Editing an antibody Fv against H-NS

Our target is the DNA-binding protein H-NS from Burkholderiales: MSSYRELMEQKKNLDEQIAKVRKVEAATALAAIRAQIAEFGFTAQEVFPWQEPKKKAPAKYYDAQTGATWSGKGKPPRWIQGKDREAFLIQT

We start from this Fv, with VH and VL each numbered sequentially: VH: QVQLQQPGAELVKPGASVKVSCKASGYTFTKSLMYWVKQRPGQGLEWIGRISPEKDKTNYNQKFKGKATLTVDKSSSTAYMQLSSLTSEDSAVYYCAIRLIINRRTDYYWGQGTSVTVSS VL: DIVMTQSQKFMSTSVGDRVSVTCKASQNIDYLLAWYQQKPGQSPKALIYSANFRISGVPDRFTGSGSGTDFTLTISNVQSEDLAEYFCQQLNRLPTTFGAGTKLELK

Folding the sequences together gives this model.
């Protein structure tokens, strides 16, 4: 029955082997990806699609001193905490 | 142009009630809070309360709870303040007012004031 | 309630002078303070909001300063039309409260 030390040494050797194989296979995969990009003429944006920015909620409150705004959602900013919020209320 | 129209004067008897109107124009009535302020010579300015037409929510100065009742009529863009159980202490000029924050600018608008006189 | 104190009820001045109207809050109101001018028979007219921003159309000779508890309205180069009563108002907490006013008079 293998000792704990023997098992840990086997694990270390296996981890090293996995790292070597992974490096070789990653290089091969990258070369294949580049070849497919060239074959089909993909642009960088087609390969790494633009992520649509999350829409910001409209501003509801405005602080004249800092020029900051807040949507009213989430944690209130320090400039409005403990104060009458309606003093900062934006009208359209 | 923003306008808040109030009647100029109201003469009422002690113990009666009066309902002071404030007709708004020139802005989106439902998107702004309407404030009411009392002014007596020697007593200065006192905030009575405010009403949100959109939220149907009022905030009163505790001093005026039971004295003043704030309401709105959205269809006519008109705010009302009812004063009940009138005494000589209620004789004053009463203003409606709004504060607008538009395009990062703050502007204040006041009605002309309604002079309420309580006399026997 | 937050008490707004204007310690001077009257101030005497001359045309061309520089005058300062003071207002003290009983507790920290940050910068949530407005200044008003009122002439006899008229409704209050806002001059300054958020302690130091002028309302549109207010002459540059009106300046607001201060934060926390101590606030000042300064009128430089006083004109005869500036002879009025001046009030401060805190908007930090409900009930919003006003100072008792300072009446500016000619010497």
């Amino acid at each position: 029955m293998s000792s704990y030390r023997e098992l840990m040494e086997q694990k270390k050797n296996l981890d090293e082997q996995i790292a070597k194989v992974r490096k070789v296979e990653a290089a091969t995969a990258l070369a294949a990806i580049r070849a497919q990009i060239a074959e089909f003429g993909f642009t960088a944006q087609e390969v790494f699609p633009w992520q649509e920015p999350k829409k910001k909620a409209p501003a509801k409150y405005y602080d004249a001193q800092t020029g900051a705004t807040w949507s009213g959602k989430g944690k209130p900013p320090r400039w409005i905490q403990g104060k009458d919020r309606e003093a900062f209320l934006i009208q359209t | 142009q923003v306008q808040l129209q109030q009647p100029g004067a109201e003469l009422v008897k002690p113990g009666a009630s009066v309902k002071v109107s404030c007709k708004a124009s020139g802005y989106t009535f439902t998107k702004s809070l309407m404030y009411w302020v009392k002014q007596r010579p020697g007593q200065g300015l006192e905030w009575i309360g405010r009403i949100s037409p959109e939220k149907d929510k009022t905030n009163y100065n505790q001093k005026f709870k039971g004295k003043a009742t704030l309401t709105v009529d959205k269809s006519s863009s008109t705010a009302y303040m009812q004063l009940s159980s009138l005494t000589s202490e209620d004789s004053a000029v009463y203003y409606c007012a709004i504060r607008l924050i538009i395009n990062r600018r703050t502007d204040y608008y006041w009605g002309q004031g309604t002079s309420v006189t309580v006399s026997s | 309630d937050i008490v707004m104190t204007q310690s001077q009820k009257f101030m005497s001045t001359s045309v061309g002078d520089r005058v300062s109207v003071t207002c003290k809050a009983s507790q920290n109101i940050d910068y949530l303070l407005a200044w008003y001018q009122q002439k006899p028979g008229q409704s209050p007219k806002a001059l300054i909001y958020s302690a130091n921003f002028r309302i549109s159309g207010v002459p540059d000779r009106f300046t607001g300063s201060g934060s926390g508890t101590d606030f000042t309205l300064t009128i430089s180069n006083v004109q005869s039309e500036d002879l009025a009563e001046y009030f401060c108002q805190q908007l930090n907490r409900l009930p919003t409260t006003f100072g008792a006013g300072t009446k500016l008079e000619l010497k």

Every structure and binding effect we discuss is computed, not measured.

1. We begin with VH Ile101 to Met and VH Arg104 to Asn. The isoleucine lies against target Tyr62, Phe88, Leu89 and Ile90, while the arginine touches Tyr62 and hydrogen-bonds to the Gly67 backbone. Probably, the pair leaves the Fv binding about as tightly as before. The Leu89 and Gly67 contacts go, but backbone hydrogen bonds from VH position 101 to target Gln91 survive, perhaps steadying the loop. We keep the starting design.

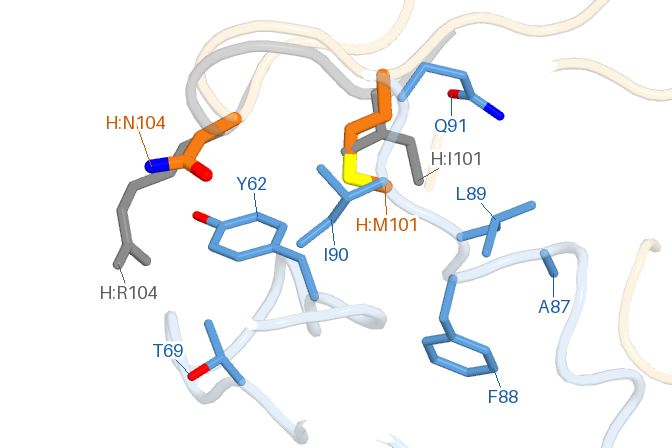
VH Ile101 to Met and Arg104 to Asn near target Tyr62 and Gln91, with old side chains gray, new ones orange and target residues blue. In every panel, a dashed line is a polar contact in that particular model; some don't hold up in repeat predictions, and the text doesn't count them.

2. Next come VL Asp30 to Ile, Tyr31 to Trp and Ser50 to Pro. The original residues make, respectively, a salt bridge to target Lys83, a hydrogen bond to Asp63 and a backbone hydrogen bond to Gln65. Against the starting design, these edits lower predicted affinity. The variant cannot be placed reliably, so losing those polar contacts is only a possible explanation.

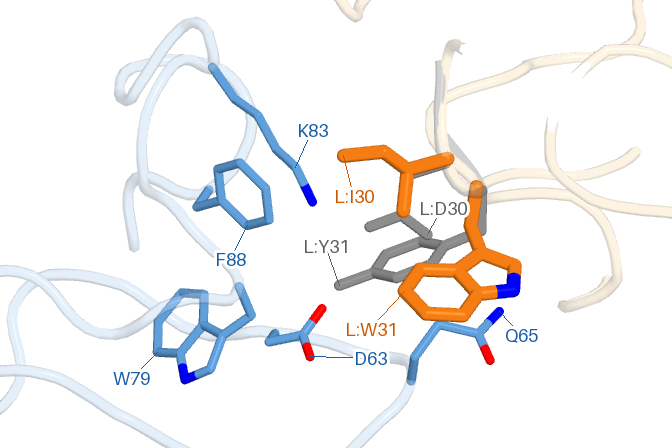
VL Asp30 to Ile and Tyr31 to Trp, laid onto the earlier pose, near target Asp63 and Lys83.

3. Now take VL Tyr31 to Thr alone, removing the ring that touches target Asp63 and Gln65. This variant is predicted to bind much like the starting design, which we retain. Its pose is uncertain, so contacts cannot tell us why the smaller residue is tolerated.

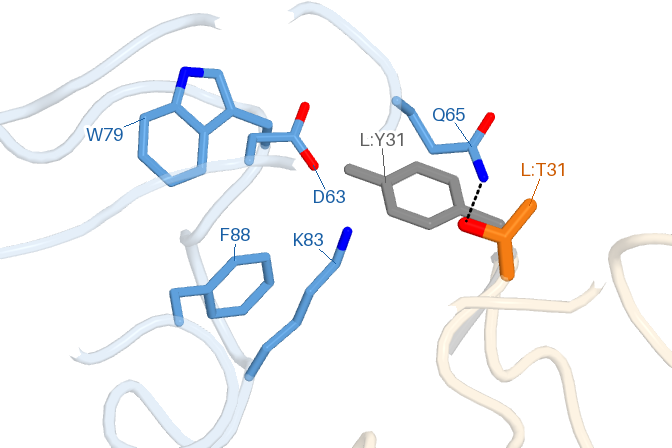
VL Tyr31 to Thr near target Asp63 and Gln65.

4. We return to VH Ile101 to Met, by itself, in the hydrophobic patch around target Tyr62 and Phe88. The edit produces a predicted gain in binding, and we carry it forward. Methionine keeps target Tyr62, Phe88, Ile90 and the backbone bonds to Gln91, but gives up Leu89. Its flexible chain may fit better, though no added contact explains the gain. The comparison with design 1 suggests that VH Arg104 to Asn cancels this benefit.

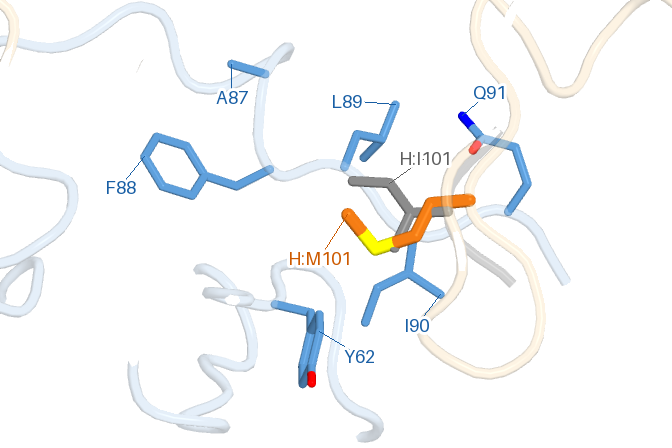
VH Ile101 to Met near target Tyr62, Phe88 and Ile90.

5. Consider VL Ser50 to Met, in CDR-L2, where the backbone hydrogen-bonds to target Gln65. Swap it in, and modelled binding ends up about level with the best design so far. The bond persists and the side chain reaches target Ala87 and Phe88, but VH Met101 loses Phe88. One contact may simply replace another, and the edit is set aside.

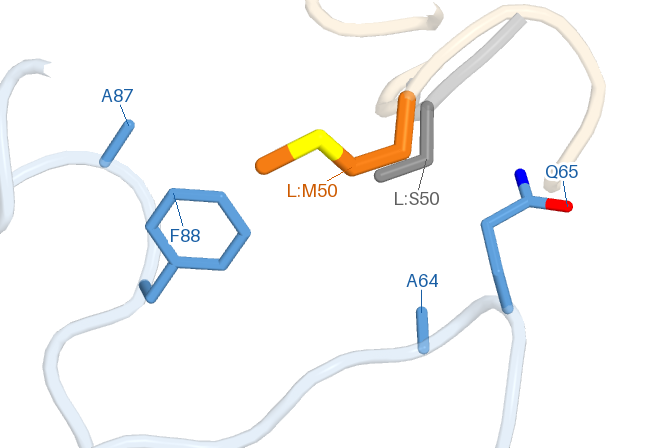
VL Ser50 to Met near target Gln65, Ala87 and Phe88.

6. Here we pair VL Phe53 to Leu with VL Arg93 to Tyr. The phenylalanine rests on target Ala64 and Gln65, and the arginine hydrogen-bonds to the Gly82 backbone. With these edits, the Fv is expected to hold the target less firmly than design 4. No dependable pose emerges, and we cannot say which edit is responsible.

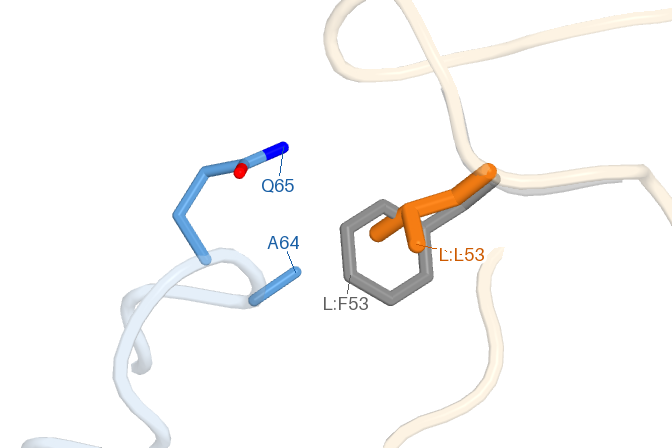
VL Phe53 to Leu near target Ala64 and Gln65.

7. This design combines VH Leu100 to Gln, VH Arg104 to Lys and VL Leu32 to Val. The VH residues touch target Gln91 and Tyr62, respectively, and the VL leucine touches Lys83 and Phe88. The prediction is that the combination binds more tightly than design 4, so we keep all three. Glutamine and lysine retain their partners, valine keeps only target Phe88, and VL Tyr31 gains packing against target Asp63. Glutamine may suit its polar neighbour better than leucine does, but no edit can be credited individually.

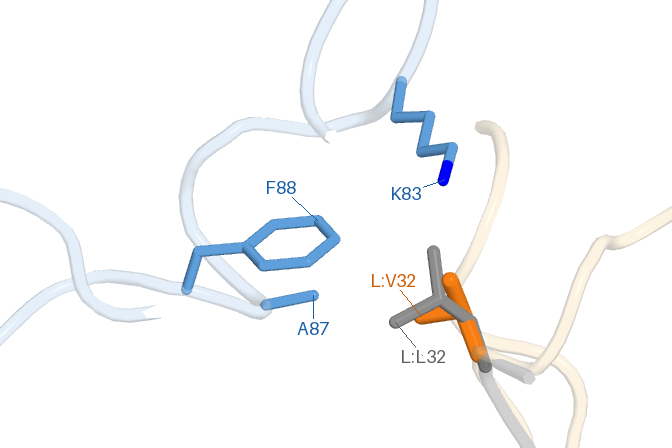
VL Leu32 to Val near target Lys83 and Phe88.

8. Back in CDR-L2, we have VL Asn52 to His and VL Phe53 to Tyr. The asparagine hydrogen-bonds to target Gln65, and the phenylalanine covers Ala64 and Gln65. With design 7 as the baseline, the pair lowers computed affinity. Histidine preserves the bond, and tyrosine adds one to the target Ala64 backbone but leaves Gln65. Elsewhere, VL Tyr31 loses its packing against target Asp63, while VL Asn92 picks up Lys83. The lost packing may outweigh the additions.

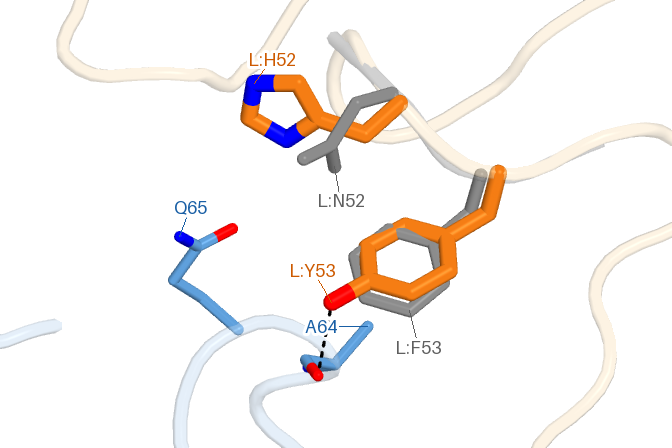
VL Asn52 to His and Phe53 to Tyr near target Ala64 and Gln65.

9. We move to CDR-H1 for VH Leu33 to Ser, where leucine sits against target Glu86. The serine variant is a stronger predicted binder than design 7 and becomes the best design so far. Serine hydrogen-bonds to Glu86, as VH Tyr35 now does, and VH Arg50 gains a salt bridge to it. Replacing a greasy side chain with a small hydroxyl plausibly lets polar partners gather around the carboxylate.

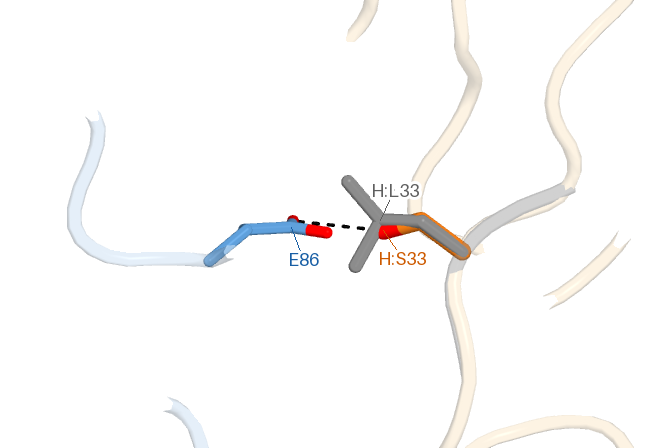
VH Leu33 to Ser beside target Glu86.

10. In CDR-H3, take VH Arg99 to Ile and VH Gln100 to Asn. The arginine hydrogen-bonds to the target backbone at Glu86, Ala87 and Leu89, while the glutamine only grazes Gln91. Introduced into design 9, these edits produce a large predicted loss in binding. Both new residues merely brush Gln91. VH Tyr35 and Arg50 lose their bonds to target Glu86, and VH Lys31 its bond to Gln91, although VL Ser50 gains one to Gln65. Isoleucine's side chain cannot donate hydrogen bonds, which is a likely cause, but the edits are not separated.

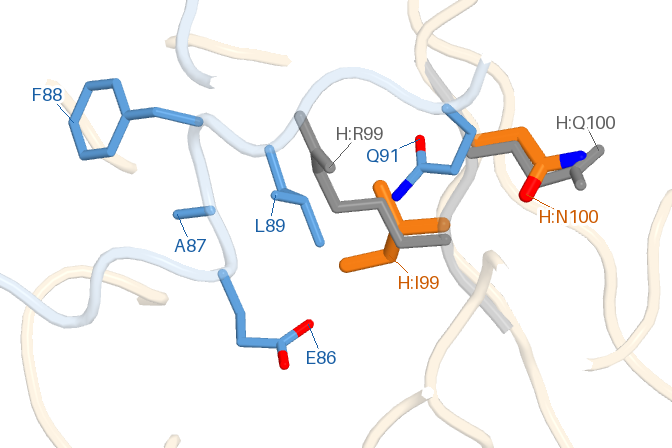
VH Arg99 to Ile and Gln100 to Asn near target Glu86, Ala87, Leu89 and Gln91.

11. Now come VH Tyr35 to His, Arg50 to His and Met101 to Thr. The tyrosine bonds to target Glu86, the arginine bridges Asp84 and Glu86, and the methionine occupies the hydrophobic patch. Swap these in, and we get a weaker predicted binder than design 9. The histidines make neither the hydrogen bond nor the salt bridges, and threonine keeps only the backbone bonds to target Gln91. Lost charge pairing and lost packing may both contribute.

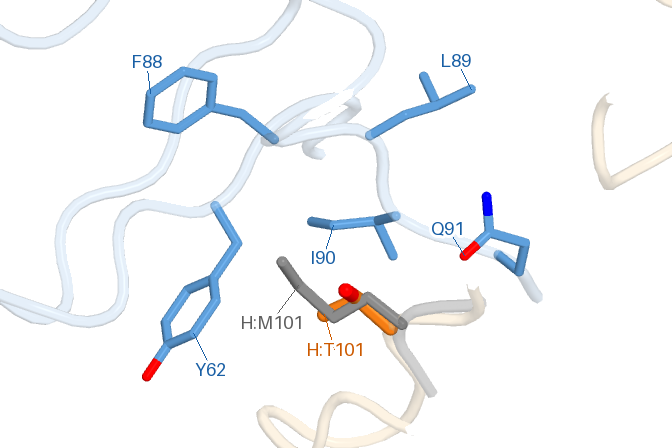
VH Met101 to Thr near target Tyr62, Phe88, Ile90 and Gln91.

12. VH Ile102 to Val shortens a side chain resting on target Gln91. With it, the modelled Fv holds the target about as firmly as design 9, which stays our best. Valine still reaches Gln91, so the extra carbon seems to matter little.

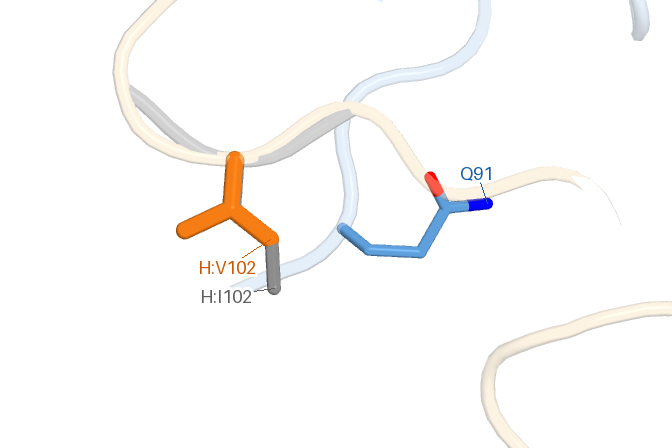
VH Ile102 to Val beside target Gln91.

13. VL Ser50 to Met returns, now with VL Leu91 to Tyr. The serine's backbone bonds to target Gln65, and the leucine hardly reaches Asp84 and Ala87. The pair is predicted to leave the Fv binding more tightly than design 9, and both edits stay. Methionine again adds target Ala87 and Phe88, and tyrosine settles against Ala87, while VH Arg99 releases Ala87 and Leu89. Fuller hydrophobic packing may explain the gain. Methionine alone is neutral in design 5, but the background has changed, so we cannot simply credit tyrosine.

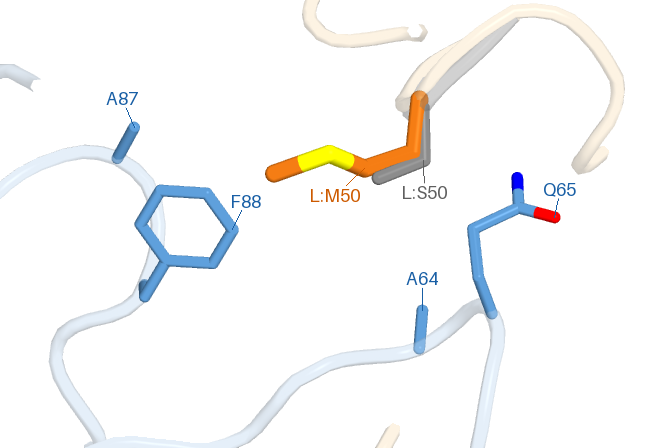
VL Ser50 to Met near target Ala64, Gln65, Ala87 and Phe88.

14. Next are VH Ser33 to Asp, VH Ile102 to Arg and VL Asp30 to Asn. Their target partners are, in order, Glu86, Gln91 and Lys83. Against design 13, these edits sharply lower predicted affinity. The new aspartate puts negative charge beside target Glu86, which loses its bonds to VH Arg50 and Arg99. Asparagine touches target Lys83 without a salt bridge, and the new arginine still touches Gln91. Repulsion and lost charge pairing are plausible causes, though neither is isolated.

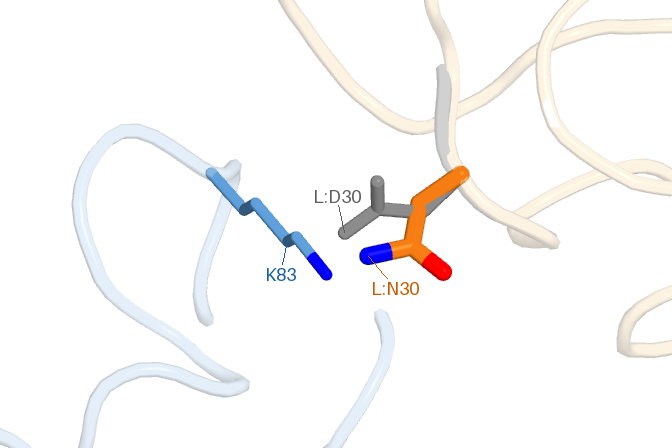
VL Asp30 to Asn beside target Lys83.

15. Consider VL Tyr31 to Glu with VL Met50 to Pro. The tyrosine bonds to target Asp63, and the methionine engages Gln65, Ala87 and Phe88. This variant is a far weaker predicted binder than design 13. Glutamate touches target Gln65 but loses Asp63, and proline touches only Ala64. Proline has no backbone NH to donate, and glutamate is a poor partner for an aspartate, so either could contribute.

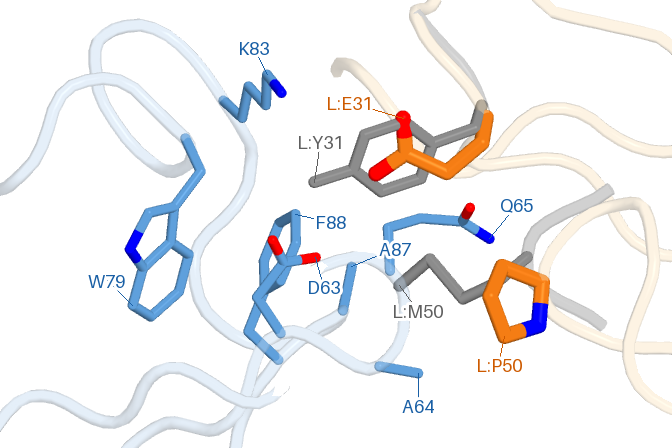
VL Tyr31 to Glu and Met50 to Pro near target Asp63, Ala64 and Gln65.

16. VL Leu94 to Tyr changes a CDR-L3 residue lying against target Asp84. Introduced into design 13, it produces a predicted loss in binding. Tyrosine adds a hydrogen bond to Asp84, but VH Arg50 loses its salt bridge there, and VH Tyr35 its bond to target Glu86. The larger ring may disturb more than it supplies.

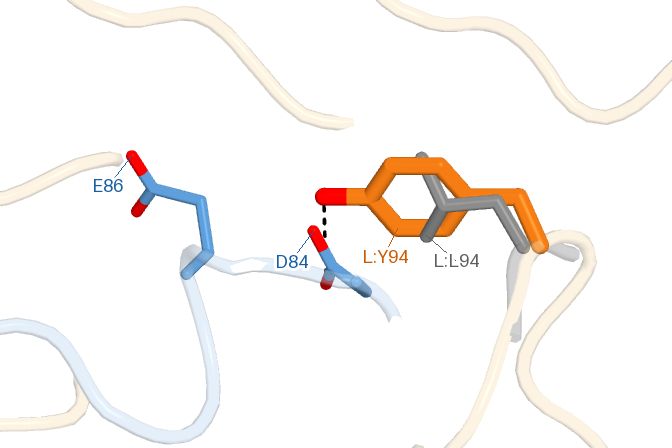
VL Leu94 to Tyr near target Asp84 and Glu86.

Design 13 is the overall best, predicted to bind far better than the start, with moderate confidence in its interface. It carries VH Ser33, Gln100, Met101 and Lys104, and VL Val32, Met50 and Tyr91.

Here is its sequence: VH: QVQLQQPGAELVKPGASVKVSCKASGYTFTKSSMYWVKQRPGQGLEWIGRISPEKDKTNYNQKFKGKATLTVDKSSSTAYMQLSSLTSEDSAVYYCAIRQMINKRTDYYWGQGTSVTVSS VL: DIVMTQSQKFMSTSVGDRVSVTCKASQNIDYVLAWYQQKPGQSPKALIYMANFRISGVPDRFTGSGSGTDFTLTISNVQSEDLAEYFCQQYNRLPTTFGAGTKLELK

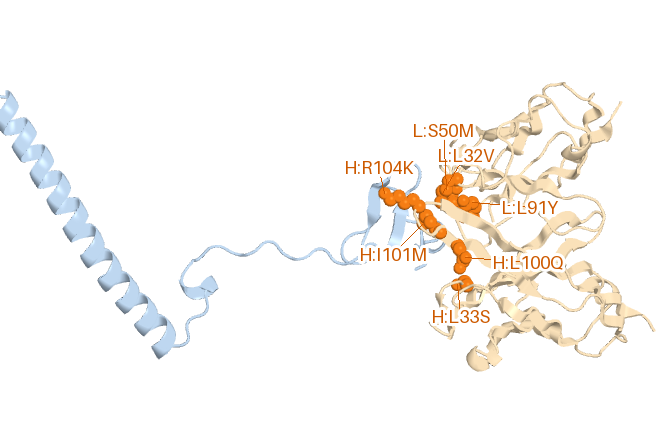
The final complex, with the target pale blue, the Fv pale orange and side chains changed from the start as orange spheres.

So what does this target want? Around its acidic Asp84 and Glu86, the predictions favor hydrogen-bond donors and positive charge: a small VH Ser33, together with VH Tyr35, Arg50 and Arg99. On the hydrophobic surface of target Tyr62 and Ala87 through Ile90, they favor flexible or aromatic packing, from VH Met101 and the pairing of VL Met50 with Tyr91. Backbone hydrogen bonds to target Gln91, Gln65 and Asp84 complete the modelled interface, along with an acidic VL Asp30 facing target Lys83.

Valine at VH 102 and threonine at VL 31 appear tolerated. The predictions disfavor tyrosine at VL 94, as well as combinations that put an acid beside target Glu86, remove VH Arg50 or Arg99, place proline at VL 50, or replace VL Asp30 or Phe53. They suggest judging each new hydrogen bond by what its neighbours give up.